# Nanobody variants against human TLR5

The target is human Toll-like receptor 5 (TLR5).

Target sequence: YKYDAYLCFSSKDFTWVQNALLKHLDTQYSDQNRFNLCFEERDFVPGENRIANIQDAIWNSRKIVCLVSRHFLRDGWCLEAFSYAQGRCLSDLNSALIMVVVGSLSQYQLMKHQSIRGFVQKQQYLRWPEDLQDVGWFLHKLSQQI

Starting nanobody (VHH), numbered sequentially along the chain: EVQLVESGGGLVQPGGSLRLSCAASGFTFSTYYMGWFRQAPGQEREFVALIKMKSHFTLYSDSAKGRFTISRDNAKNTVYLQMNSLKPEDTGVYFCAAVEYMWDAEQEYDYWGQGTQVTVSS

Co-folded model of the target and the binder:
């Protein structure tokens, strides 16, 4: 695989993704970090179809991390990417899709979205912690799943 | 439109107390972290305290611990800072701030108030 993980998120969440995840995980942000990550703002090919870039990122990445916020759920491209990544996981017989819930989203609110419903019903997701003291533990847990 | 409006600042003698208030509107107050920052003239803005919607998580700067108490009233969409045992070094403009996602207490917050002046002087 070209990438350890593709990070799928709404562009409205980029500041959080950069400061909370990329600075701690991505090797281009620090040579002390562990992972070669892919995300749209840096790694998508200019001038190519957005869906083609998403599909290429999913197939060239060992893992797919979907950062599910209220903004993610309002973005048709993010939901399409989640559904496409699930198709790859079935194809590979491996669970390559990691779901992370960000912000104040209840299980009831998440269940309204067919694309993610299977993961939500099984509680197959990590939740970004509300307490700052738990952020280091969360980053360790996410790193173990990647 | 989001608004954060601080009040309760003023002039107080060393050892005195003040209670700051911040009235919030234009967003879902219950889903945001609320914080207080302060800025002395010629200094960078510094973190004072933060509170989450659930009462079991508060965080204070070293200078605020034991003297200041952050609290909230969800019915009034208002966050408070009770400041006791005030010192001249507590002088500055106090800002209310709100953020949805927290990774660092001193991060850039999503929304900021205009500030209220606190002066601790003989």

All structures and binding effects described here are computational predictions, and none has been measured.

## Position 103 in CDR3

The first candidate carries p.Trp103His and is strongly disfavored by the calculation. In the starting design, binder Trp103 rests against target Thr15, Trp16, Asn19 and Ala20; with histidine, the nanobody has no reliable predicted placement. The smaller, more polar ring probably covers this helical patch too poorly. The starting design remains the baseline, the best design so far and the one on which the next candidate is built.

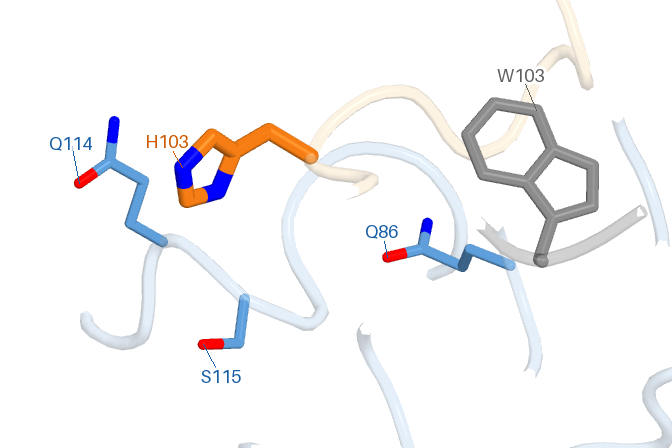
The p.Trp103His site near target Gln86, Gln114 and Ser115, with the old binder laid onto the new pose, the old side chain gray, the new one orange and target residues blue. In every panel, a dashed line is a polar contact in that particular model; the text follows the consensus of the predictions, so the two can differ.

At the same position, p.Trp103Tyr is favored. The tyrosine keeps the contacts with target Trp16, Asn19 and Ala20 and gives up the one with Thr15. Its six-membered ring may supply enough flat surface while fitting more easily than an indole, although the contacts alone do not explain the gain. Tyr103 enters the baseline.

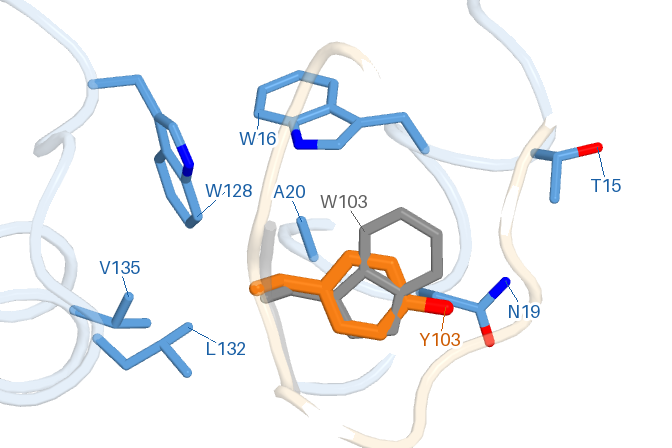
The p.Trp103Tyr site with target Thr15, Trp16, Asn19 and Ala20.

## CDR2 and its neighboring loops

Pairing p.Met53Asn with p.Ser55Pro gives a candidate that the calculation disfavors. Binder Met53 lies against target Glu130, whereas Asn53 has no lasting partner; Pro55 now meets Glu130, which Ser55 does not. Nearby, binder Lys52 gains a hydrogen bond to target Ser104 but loses its salt bridge to Asp131, and binder Phe57 settles against target Asp131 and Leu132. The new contacts apparently fail to offset the losses or proline's constraint on the loop, but neither mutation can be blamed separately. Both are dropped.

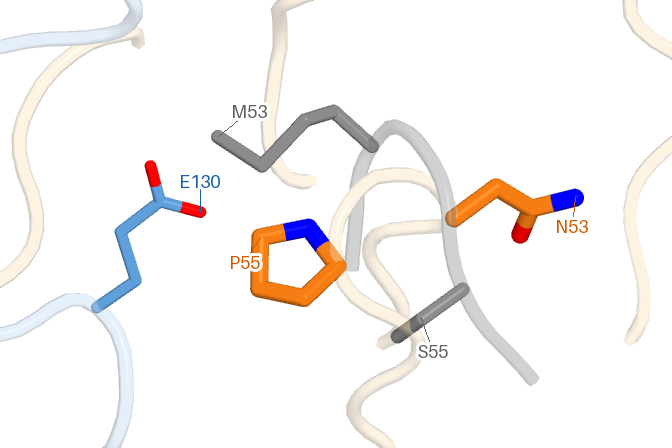
The p.Met53Asn and p.Ser55Pro sites with target Glu130.

The combination of p.Tyr33Lys and p.Tyr103Asn is heavily disfavored. In the baseline, Tyr33 of CDR1 lies against target Glu130 and hydrogen-bonds to its backbone, while binder Tyr103 covers the patch around target Trp16. The candidate yields no dependable model of the complex. Removing aromatic rings from two separate parts of the interface is a plausible cause, though their shares are unknown. Both tyrosines stay.

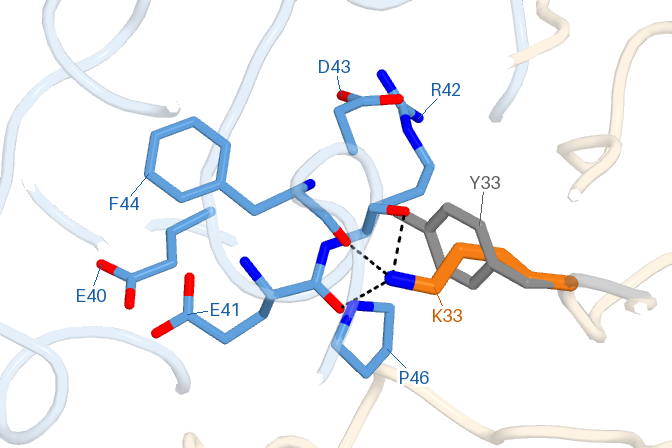
The p.Tyr33Lys site with target Glu40, Glu41, Arg42 and Asp43, the old binder laid onto the new pose.

The calculation strongly disfavors p.Ser55Thr. Binder Ser55 makes no persistent contact with the target, yet adding a methyl group leaves the binding mode uncertain. No direct contact accounts for this. One possibility is that threonine, which branches at its beta carbon, resists the backbone shape that the CDR2 turn needs. The baseline is unchanged.

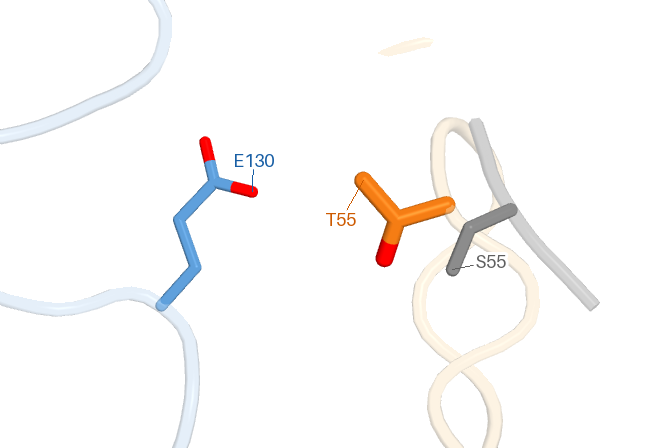
The p.Ser55Thr site with target Glu130.

A candidate combining p.Lys54Ser, p.Ser55Gly and p.Phe57Tyr is favored by the calculation. Binder positions 54 and 55 have no stable target contact before or after. At position 57, phenylalanine only grazes target Asp131, while tyrosine sits against it. A hydroxyl-bearing ring may suit that acidic neighbor better, and glycine may relax the turn, but the gain belongs to the set. All three mutations are carried forward.

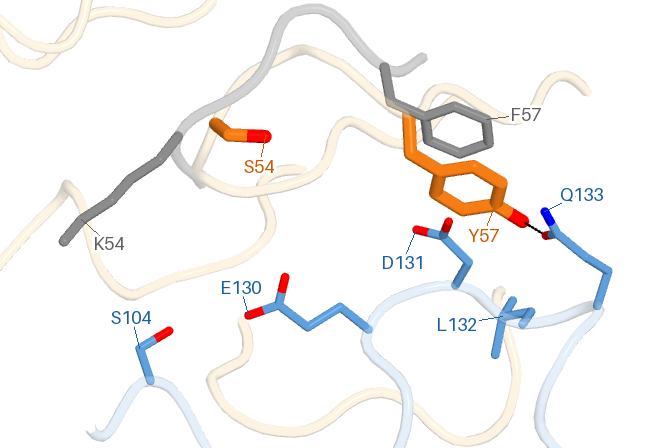
The p.Phe57Tyr and p.Lys54Ser sites with target Ser104, Glu130, Asp131 and Leu132.

In CDR1, p.Tyr33Ile is disfavored by a wide margin. Isoleucine has neither the flat ring that binder Tyr33 lays against target Glu130 nor a hydroxyl to bond with that residue's backbone, and the complex can no longer be modelled with confidence. Because this mutation is made alone, it suggests that hydrophobic bulk is not enough at position 33. Tyr33 is retained.

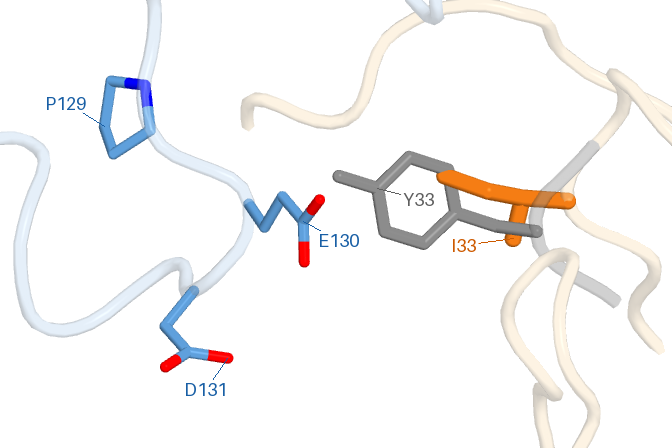
The p.Tyr33Ile site with target Pro129, Glu130 and Asp131.

Together, p.Ser54Lys, p.Gly55Val and p.Tyr57Phe are strongly disfavored. The candidate gives up the tyrosine that meets target Asp131 and has no trustworthy placement. Lys54 and Phe57 simply restore the earlier baseline, so the only difference from that design is valine in place of serine at binder position 55. Valine is beta-branched like threonine, which strengthens the inference that this turn tolerates such branching poorly. None of these mutations is kept.

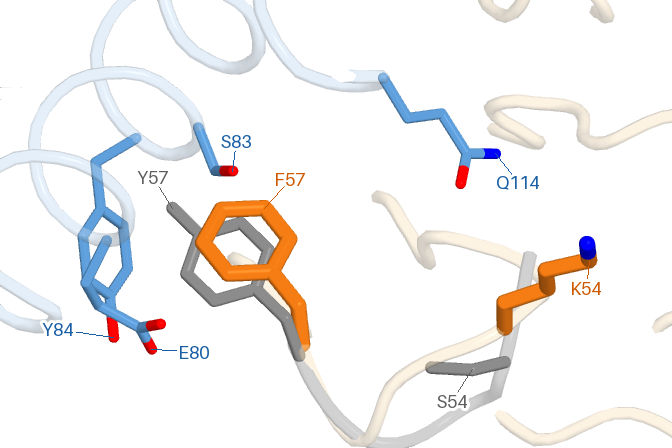
The p.Tyr57Phe and p.Ser54Lys sites with target Glu80, Ser83, Tyr84 and Gln114, the old binder laid onto the new pose.

With p.Ser54Lys, p.Tyr57Phe and p.Asp104Glu, the candidate is also heavily disfavored. In the baseline, binder Ser54 has no lasting contact, Tyr57 meets target Asp131, and Asp104 of CDR3 just brushes target Leu132. No convincing complex emerges after the change. Since Lys54 and Phe57 occur in earlier designs with a defined interface, suspicion falls on the longer acid at 104, perhaps pushing charge toward the leucine. That mutation is not tested alone, however. The baseline stands.

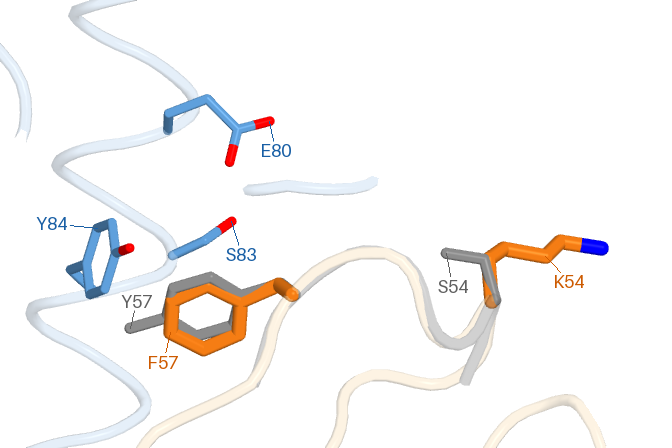
The p.Tyr57Phe and p.Ser54Lys sites with target Glu80, Ser83 and Tyr84, the old binder laid onto the new pose.

## The target surfaces around Trp16, Arg70 and Glu130

The calculation sharply disfavors p.Tyr101Lys. Binder Tyr101 nestles against target Trp16, Val102 and Gly103, and with lysine the nanobody's position becomes unreliable. A flexible, charged side chain is probably a poor substitute for a ring on this largely nonpolar surface. Tyr101 remains.

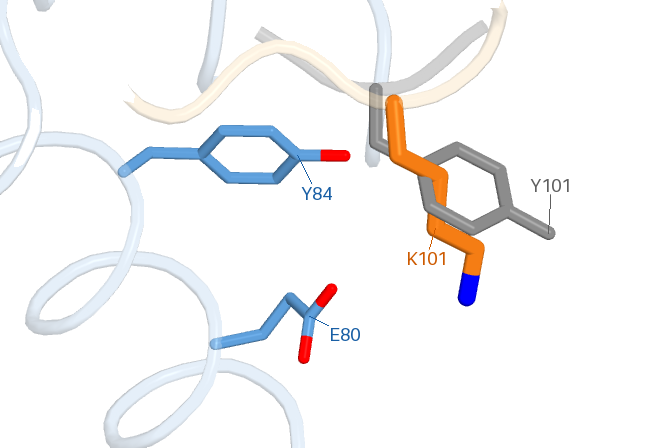
The p.Tyr101Lys site with target Glu80 and Tyr84, the old binder laid onto the new pose.

The pair p.Lys52Thr and p.Glu100Asp is slightly disfavored. Binder Lys52 forms salt bridges with target Glu130 and Asp131; Thr52 replaces them with a hydrogen bond to Glu130 and stays in contact with it. Binder Glu100 forms a salt bridge with target Arg70, whereas the shorter Asp100 only skims Arg70 and Gly103. Elsewhere, binder Met53 gains contact with target Ser104 and Glu130, including a backbone hydrogen bond to the latter, and binder Tyr103 loses a hydrogen bond that it makes to target Asn19 in the baseline. The CDR2 gains may cushion the loss of the charge pairs, but neither mutation is adopted.

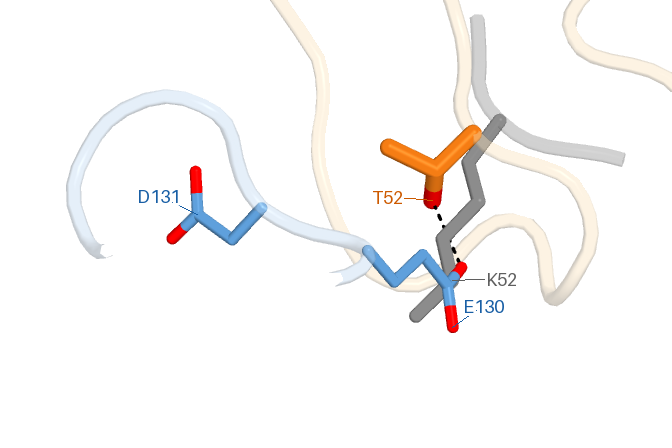
The p.Lys52Thr site with target Glu130 and Asp131.

Combining p.Lys52Ser with p.Met53Phe is strongly favored by the calculation. Binder Ser52 trades the lysine's salt bridges for a hydrogen bond to target Glu130. Where Met53 only grazes target Ser104 and Glu130, Phe53 lies against both and against Gly103. Binder Ser54 now hydrogen-bonds to Glu130 through both backbone and side chain, and binder Tyr57 also closes against it. In exchange, binder Glu100 loses its close packing with target Arg70 while keeping the salt bridge, and binder Tyr103 loses its hydrogen bond to target Asn19.

A likely reading is that a small residue at 52 lets CDR2 wrap around the glutamate while the phenyl ring fills the adjacent surface. Their contributions are not separated, and both mutations join the baseline.

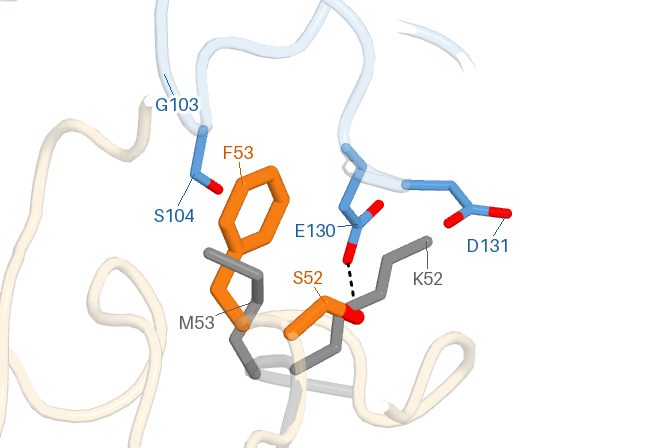
The p.Lys52Ser and p.Met53Phe sites with target Gly103, Ser104, Glu130 and Asp131.

## Around target Leu132 and Trp16

The calculation is essentially indifferent to p.Leu50Met with p.Tyr101His. Either residue at binder position 50 makes only glancing contact with target Leu132. In this baseline, binder Tyr101 touches target Trp16, Ser69, His71, Val102 and Gly103 and hydrogen-bonds to the backbone of Arg70; His101 keeps only Trp16 and Val102. Binder Phe53 also loses contact with target Gly103, and binder Met102 loses its backbone hydrogen bond to target Trp16. The contacts do not explain why these losses cost so little, though a ring against Trp16 and Val102 may be the main requirement, which lysine could not meet. The baseline keeps Leu50 and Tyr101.

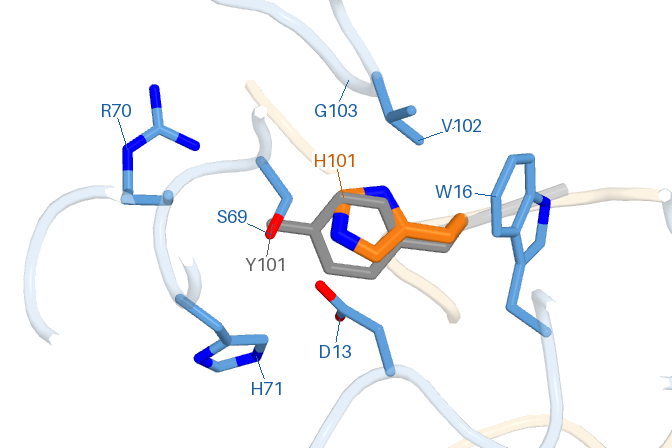
The p.Tyr101His site with target Trp16, Ser69, Arg70, His71, Val102 and Gly103.

The mutation p.Met102Trp is strongly disfavored. Binder Met102 rests on target Leu132 and makes backbone hydrogen bonds to Trp16 and Trp128. Tryptophan preserves the Leu132 and Trp128 interactions but loses the bond to Trp16, and neighboring binder Tyr101 loses its contact with target Ser69 and its bond to the Arg70 backbone. New contacts do appear: binder Thr31 hydrogen-bonds to target Arg70, and binder Tyr33 and Leu59 reach target Leu132. The bulky indole probably shifts CDR3 out of its seat at a cost that these do not repay. Met102 stays.

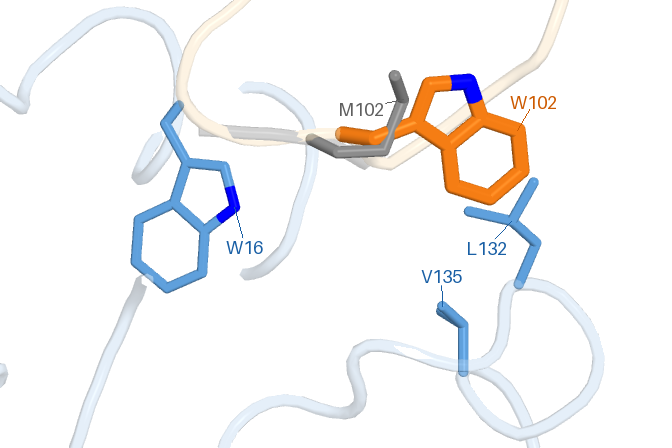
The p.Met102Trp site with target Trp16, Leu132 and Val135.

## The whole interface

The best design overall carries p.Lys52Ser, p.Met53Phe, p.Lys54Ser, p.Ser55Gly, p.Phe57Tyr and p.Trp103Tyr. The calculation strongly favors it over the starting design and models its interface with confidence.

Its sequence: EVQLVESGGGLVQPGGSLRLSCAASGFTFSTYYMGWFRQAPGQEREFVALISFSGHYTLYSDSAKGRFTISRDNAKNTVYLQMNSLKPEDTGVYFCAAVEYMYDAEQEYDYWGQGTQVTVSS

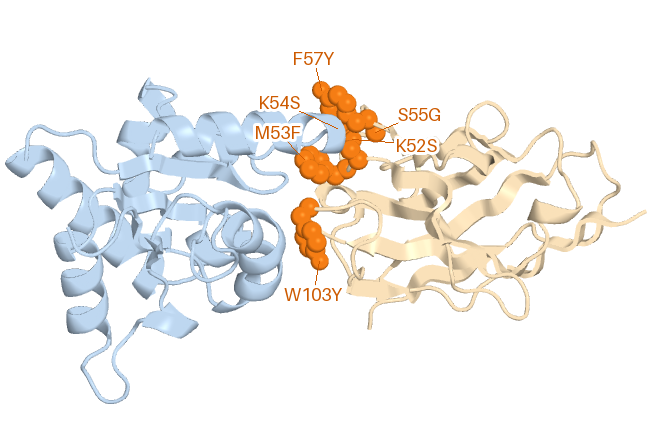
The whole final complex, with the target pale blue, the binder pale orange and the side chains that differ from the start shown as orange spheres.

The predictions favor a binder that surrounds target Glu130 with hydrogen-bond donors and aromatic rings. On the binder, that means tyrosine at 33, small polar residues at 52 and 54, phenylalanine at 53 and tyrosine at 57, with glycine at 55 in the turn. These CDR2 preferences come from grouped mutations, and the favored arrangement needs no salt bridge from position 52.

In CDR3, the predictions favor tyrosine at 103 against target Trp16, Asn19 and Ala20, and a ring at 101 against target Trp16 and Val102, where histidine appears tolerable. Methionine at 102 fits beside target Leu132 while preserving the loop's backbone hydrogen bonds, and glutamate at 100 has the length to pair with target Arg70.

The predictions argue against isoleucine at binder position 33, beta-branched residues at 55, lysine at 101, tryptophan at 102 and histidine at 103. Lysine at 33, asparagine at 103 and glutamate at 104 are also suspect, although each appears only alongside other mutations.